# Fitting an antibody to a DnaA N-terminal domain

A surface that mixes flexible loops, exposed hydrocarbon and charged groups poses a chemical problem: a binder must bury the greasy parts without stranding polar groups away from water. Here that surface belonged to a DnaA N-terminal domain-containing protein from Metabacillus, and the binder was an antibody Fv. All structures and binding effects were computed, not measured, and may be mistaken.

Target sequence: MFRGGNLVHNTLQDDIFEAIKSEISPKAFKTWFSGANIALNEEKLIIVTAENEFASDWIKQHYSSLIKTTAEKILYKEVEVKIISKNDEEVSNTISSLL

Starting heavy and light chains: VH: QVQLLESGGGLVQPGGSLRLSCAASGFLLRYFAMSWVRQAPGKGLEWVSGISEGGGGTYYADSVKGRFTISRDNSKNTLYLQMNSLRAEDTAVYYCARIRLYLGDTLTIDYWGQGTLVTVSS VL: QSVLTQPPSASGTPGQRVTISCSGSSSLLGNSEVSWYQQLPGTAPKLLIYKNNERPSGVPDRFSGSKSGTSASLAISGLQSEDEADYYCSALDDSLDAFVFGGGTKLTVL

Numbering runs sequentially along each chain, not by an antibody convention. Each round mutated the reference, meaning the best design so far.

## Round 1

Heavy Phe27→Arg + light Asp94→Gln gave a predicted loss of affinity. Phe27, in CDR-H1, had only grazed target Glu43, while Asp94, in CDR-L3, had packed against target Arg3 and formed a salt bridge with it. Neutral glutamine cannot preserve that charge pairing, but the variant had no reliable pose, and either mutation could have been responsible. Both were discarded.

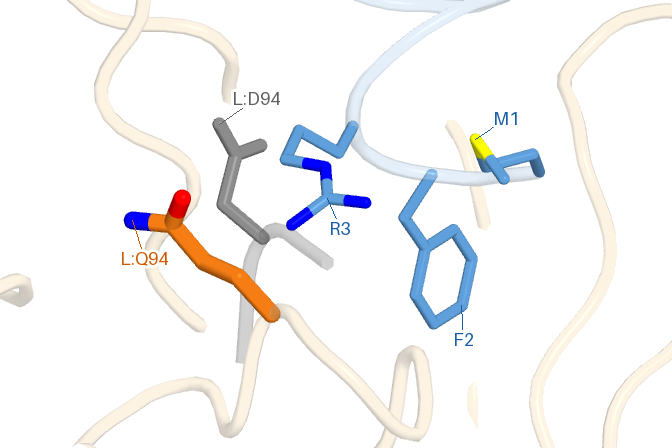
Light Asp94→Gln near target Met1, Phe2 and Arg3, with the old side chain gray, the new one orange and target residues blue. Only one of the repeated predictions is pictured each time, with dashes for its possible hydrogen bonds; the text counts only contacts that most of the models share.

## Round 2

With heavy Gly26→Leu + heavy Arg30→Leu, binding was expected to fall sharply. In CDR-H1, Gly26 had brushed target Lys77, and Arg30 had lain against target Thr11 while pairing with target Asp15. Leucine offers hydrocarbon but no positive charge, so losing the salt bridge was a plausible cause. The new placement was uncertain, and the reference stayed.

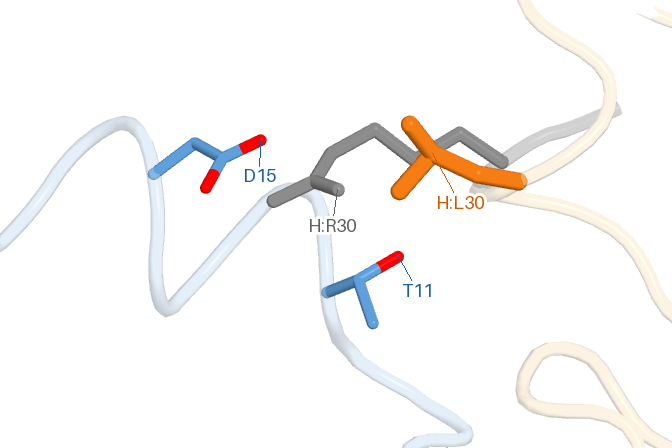
Heavy Arg30→Leu beside target Thr11 and Asp15.

## Round 3

Heavy Arg30→Gly + light Ser57→Ala greatly destabilized the modelled complex. Glycine removed the side chain that had reached target Thr11 and Asp15, whereas Ser57, in CDR-L2, had hardly met target Glu42. No dependable pose emerged, and the pair was dropped. Both replacements of Arg30 had now fared badly, suggesting that it mattered, although neither was tested alone.

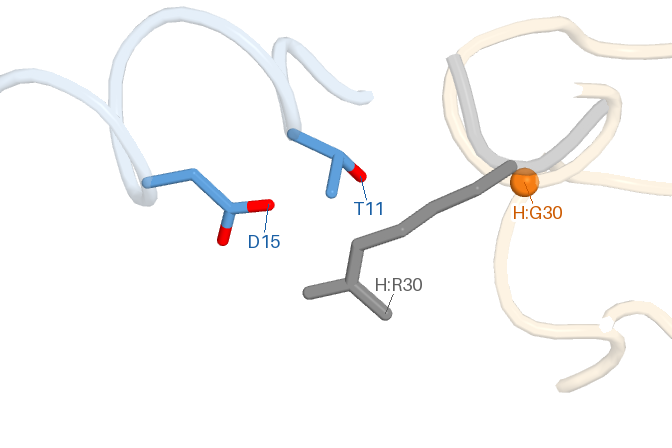
Heavy Arg30→Gly, overlaid on the earlier design's pose, with target Thr11 and Asp15.

## Round 4

With heavy Tyr59→Trp + light Ser95→Gly in place, predicted binding was about the same as for the reference. Tryptophan rested on target Leu7 as tyrosine had, so this CDR-H2 position seemed to tolerate a larger ring. In CDR-L3, glycine gave up a faint contact with target Met1. Elsewhere, heavy Leu103 met target Ile47, and light Asp94 stopped packing against target Arg3. Neither mutation was kept.

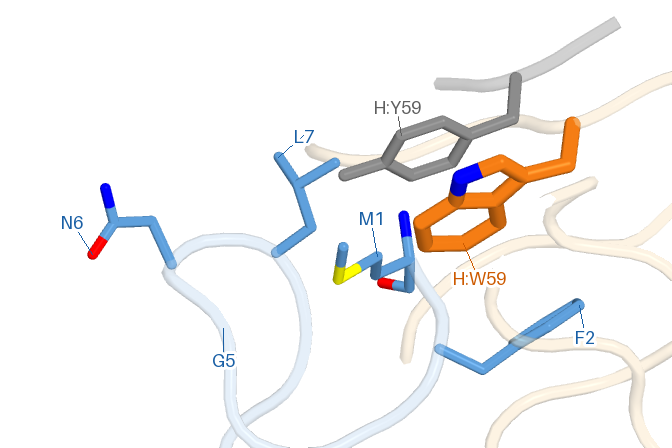
Heavy Tyr59→Trp near target Gly5, Asn6 and Leu7.

## Round 5

When heavy Tyr102→Phe was made, the antibody was predicted to bind about equally well. This CDR-H3 tyrosine had no persistent target contact, and phenylalanine merely skimmed target Asn41, so the hydroxyl apparently contributed little. Light Asp94 again lost its packing against target Arg3. Tyr102 was retained.

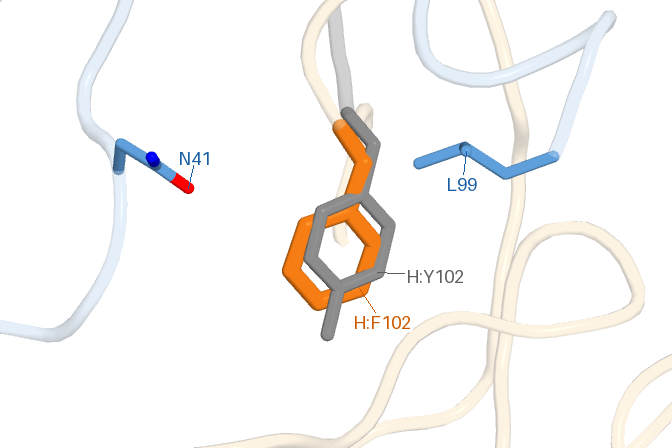
Heavy Tyr102→Phe with target Asn41 and Leu99.

## Round 6

For heavy Ser52→Phe, the predicted outcome was lower affinity. The small CDR-H2 serine had nestled against target Asn6 and Leu7. A phenyl ring probably needed more room than this loop allowed, though the variant's pose was too uncertain to confirm a clash. Serine stayed.

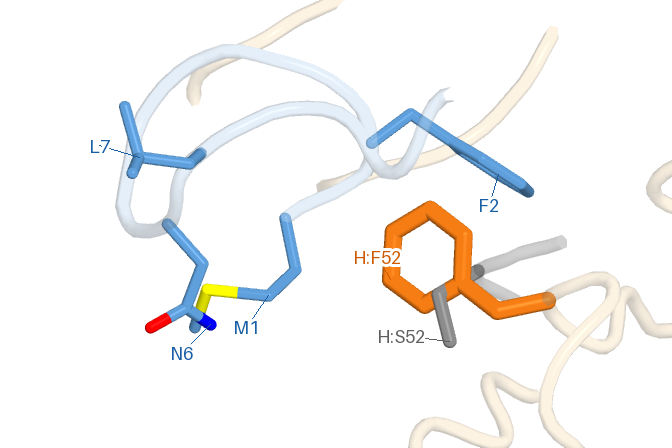
Heavy Ser52→Phe beside target Asn6 and Leu7.

## Round 7

Once heavy Ala33→Gly + heavy Leu107→Ala were introduced, binding was expected to decrease. Ala33 in CDR-H1 and Leu107 in CDR-H3 had both pressed against target Leu7. Trimming them likely left that hydrophobic side chain less well covered, but no trustworthy pose was obtained and their effects could not be separated. The pair was rejected.

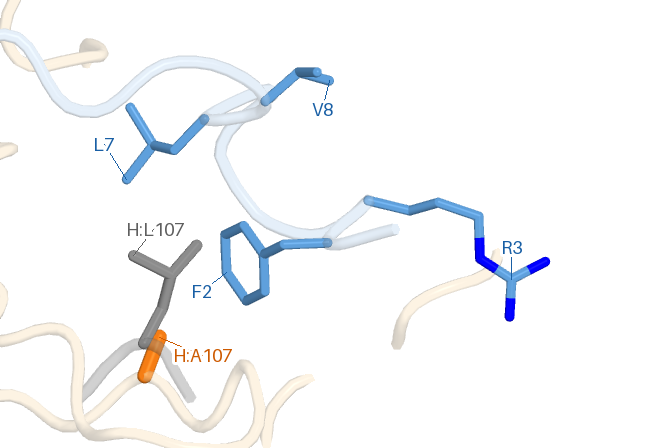
Heavy Leu107→Ala near target Leu7 and Val8.

## Round 8

Heavy Tyr31→Trp + light Asp94→Asn strongly destabilized the predicted complex. Tyr31, in CDR-H1, had packed against target Thr11, Leu12, Asp15, Ile74 and Leu75 and hydrogen-bonded to Asp15. Tryptophan is bulkier and places its donor differently, while asparagine removed the charge facing target Arg3. Either could have hurt, and the variant could not be placed with confidence. The reference stood.

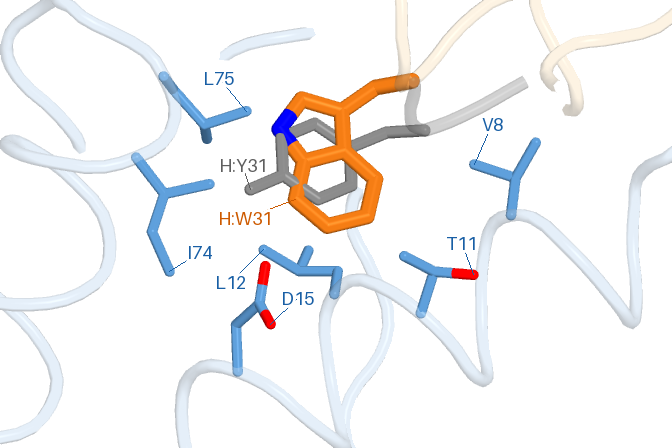
Heavy Tyr31→Trp among target Thr11, Leu12, Asp15, Ile74 and Leu75.

## Round 9

With heavy Gly26→Tyr + heavy Ala33→Val in place, modelled binding was weaker than for the reference. Branched valine may have crowded target Leu7. Since glycine had also appeared in a weaker variant, alanine's methyl group may have been the size that fitted. However, replacing flexible Gly26, near target Lys77, could equally have disturbed CDR-H1. The pose was unresolved, and neither mutation was kept.

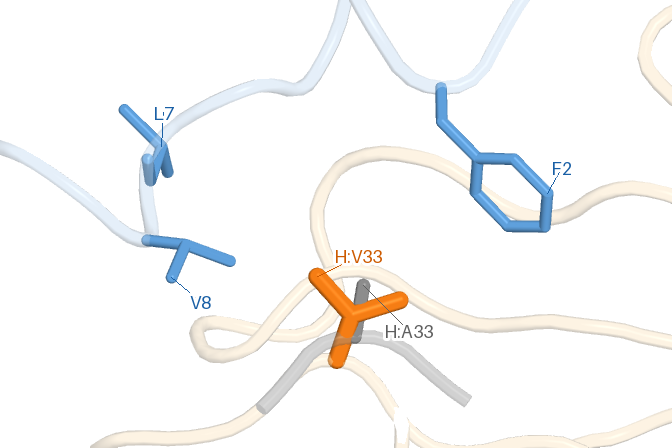
Heavy Ala33→Val beside target Leu7 and Val8.

## Round 10

When heavy Glu53→Asp + heavy Tyr59→Phe were made, the antibody was predicted to bind better. Glu53, in CDR-H2, had hydrogen-bonded to target Thr11, including its backbone. The shorter aspartate bonded to the backbone of target His9, Asn10 and Thr11, packed against His9, and engaged Thr11 through its own backbone. Its carboxylate seemed well placed to accept bonds where the target's loop entered a helix.

Phe59 kept the contact with target Leu7 and added Asn6. Elsewhere, heavy Ile99 reached target Leu7, heavy Leu103 met target Ile47, and light Asp97 bonded to the backbone of target Gly5. Neither mutation could be credited alone, and both entered the new reference.

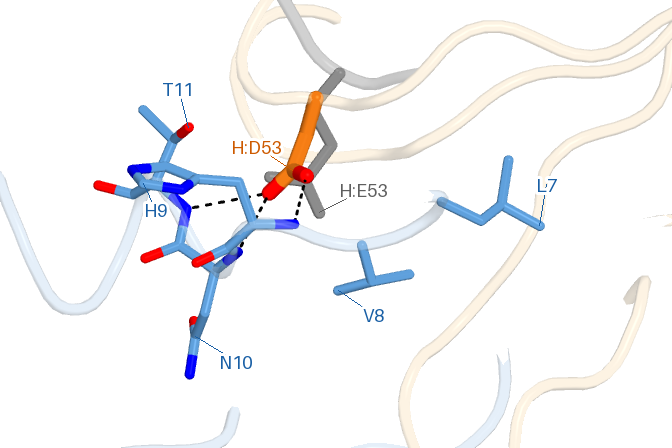
Heavy Glu53→Asp along target His9, Asn10 and Thr11.

## Round 11

Heavy Tyr31→Glu produced a large predicted loss of affinity, and this time the position was tested alone. Glutamate removed the ring from target Leu12, Ile74 and Leu75 and would have brought a negative charge toward target Asp15. With no credible pose, this explanation remained an inference, but the tryptophan variant also fitted a need for tyrosine's particular shape and hydroxyl. Tyr31 stayed.

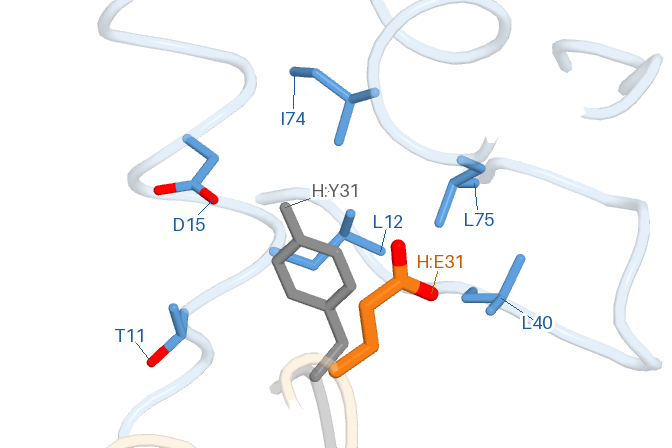
Heavy Tyr31→Glu, overlaid on the earlier design's pose, with target Leu12, Asp15, Ile74 and Leu75.

## Round 12

With heavy Leu101→Tyr + light Ser57→His, binding was expected to stay level with the reference. In CDR-H3, tyrosine lay against target Val8 just as leucine had, so the ring found no new partner. Histidine lost serine's marginal contact with target Glu42, and light Asp97 lost its bond to target Gly5. The pair was not carried forward.

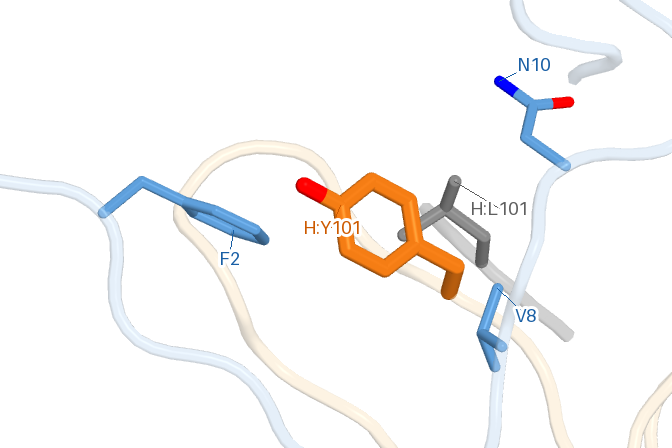
Heavy Leu101→Tyr near target Val8 and Asn10.

## Round 13

Heavy Leu28→Val + heavy Leu101→Met stabilized the modelled complex. In CDR-H1, the smaller valine preserved leucine's packing against target Leu75 and Tyr76. Methionine held target Val8 and also reached Asn10, perhaps because an unbranched, flexible chain followed the loop better than leucine or tyrosine. Heavy Leu103 also gained contact with target Glu89. The individual contributions were unknown, and both mutations joined the reference.

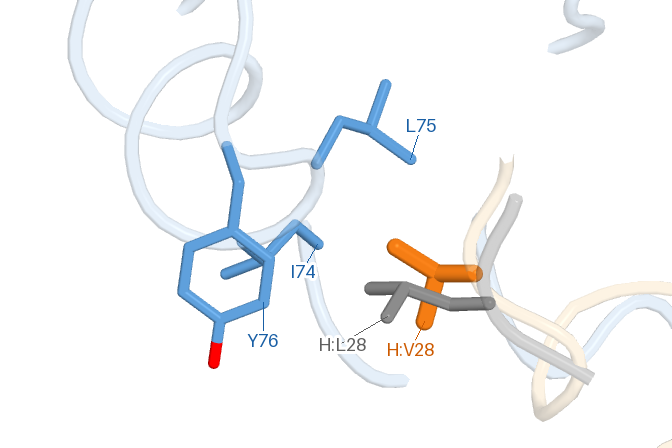
Heavy Leu28→Val beside target Ile74, Leu75 and Tyr76.

## Round 14

With heavy Thr106→Tyr in place, predicted binding was essentially unchanged. This CDR-H3 threonine had only brushed target Arg3, whereas tyrosine packed against target Met1. Chain ends are often mobile, which may explain why the added contact brought no benefit. Threonine was retained.

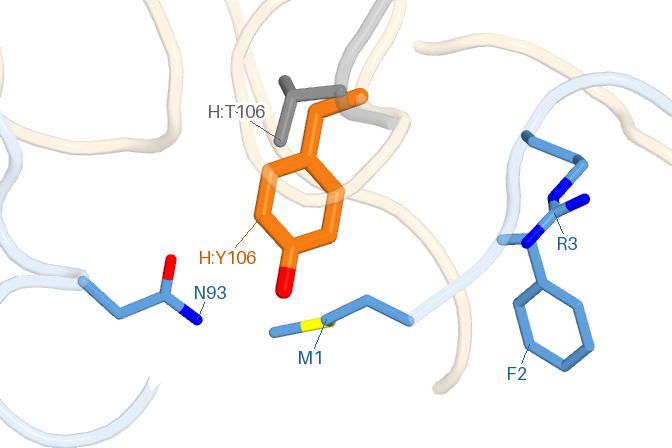
Heavy Thr106→Tyr near target Met1, Phe2 and Arg3.

## Round 15

When heavy Arg100→Asn was made, the antibody was predicted to bind better. In the starting design, this CDR-H3 arginine had formed a salt bridge with target Glu43 and bonded to the backbone of target Leu40. In the current reference, however, it only skirted target Asn41 and Glu42.

Asparagine made no lasting contact itself, but heavy Phe32 now packed against target Leu40, and heavy Tyr102 against target Leu12 and Ala39, while heavy Leu103 left target Glu89. Removing a long, underused charged side chain may have let those rings settle. The mutation was kept.

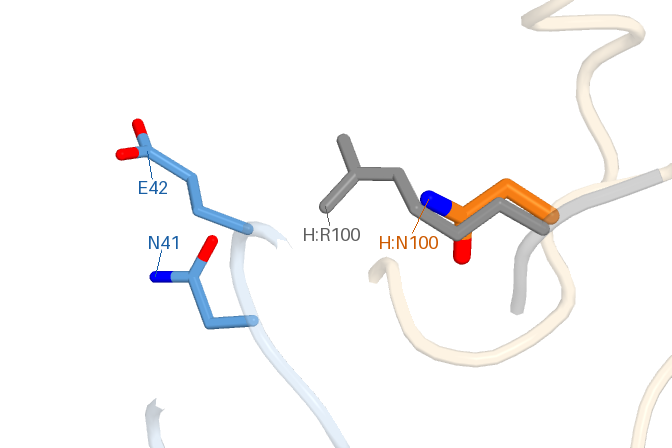
Heavy Arg100→Asn near target Asn41 and Glu42.

## What this target wants from a binder

The best design carried heavy Leu28→Val + Glu53→Asp + Tyr59→Phe + Arg100→Asn + Leu101→Met, with the light chain unchanged. It was predicted to bind far better than the starting antibody, through a confidently modelled interface.

Final heavy and light chains: VH: QVQLLESGGGLVQPGGSLRLSCAASGFVLRYFAMSWVRQAPGKGLEWVSGISDGGGGTFYADSVKGRFTISRDNSKNTLYLQMNSLRAEDTAVYYCARINMYLGDTLTIDYWGQGTLVTVSS VL: QSVLTQPPSASGTPGQRVTISCSGSSSLLGNSEVSWYQQLPGTAPKLLIYKNNERPSGVPDRFSGSKSGTSASLAISGLQSEDEADYYCSALDDSLDAFVFGGGTKLTVL

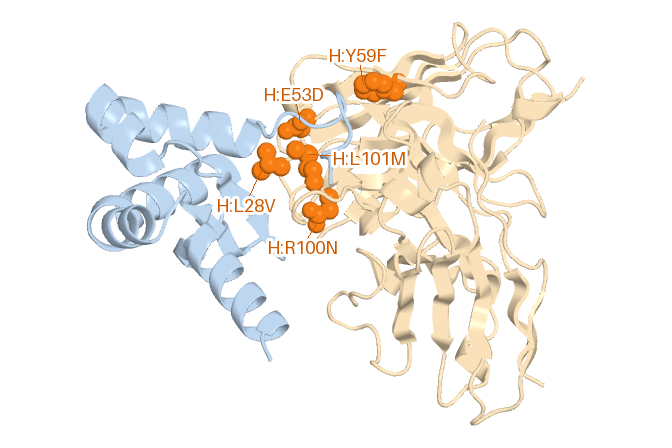
The final complex, with the target pale blue, the binder pale orange and side chains that differ from the start shown as orange spheres.

The predictions favored a close fit around target Leu7: small residues at heavy 33 and 52, an aromatic ring at heavy 59, and aliphatic chains at heavy 99 and 107. Along the same target stretch, the favored design placed flexible heavy Met101 over Val8 and Asn10, and the short carboxylate of heavy Asp53 against the backbone from His9 to Thr11.

On the target's helices, the predictions favored heavy Tyr31 for its combination of packing and hydrogen bonding, probably supported by the positive charge of heavy Arg30 at target Asp15. Heavy Val28, Phe32 and Tyr102 covered the hydrophobic surface around target Leu75 and Leu40. Heavy Arg98 paired with target Glu43, although heavy Asp110 remained near that like charge, and light Asp97 held the backbone of target Gly5.

The predictions argued against an acid at heavy 31, bulk at heavy 52 and a long, poorly engaged arginine at heavy 100. Less certainly, they disfavored removing heavy Arg30 or thinning the cover over target Leu7. Larger rings that only repeated a contact or reached the target's terminus offered no predicted gain.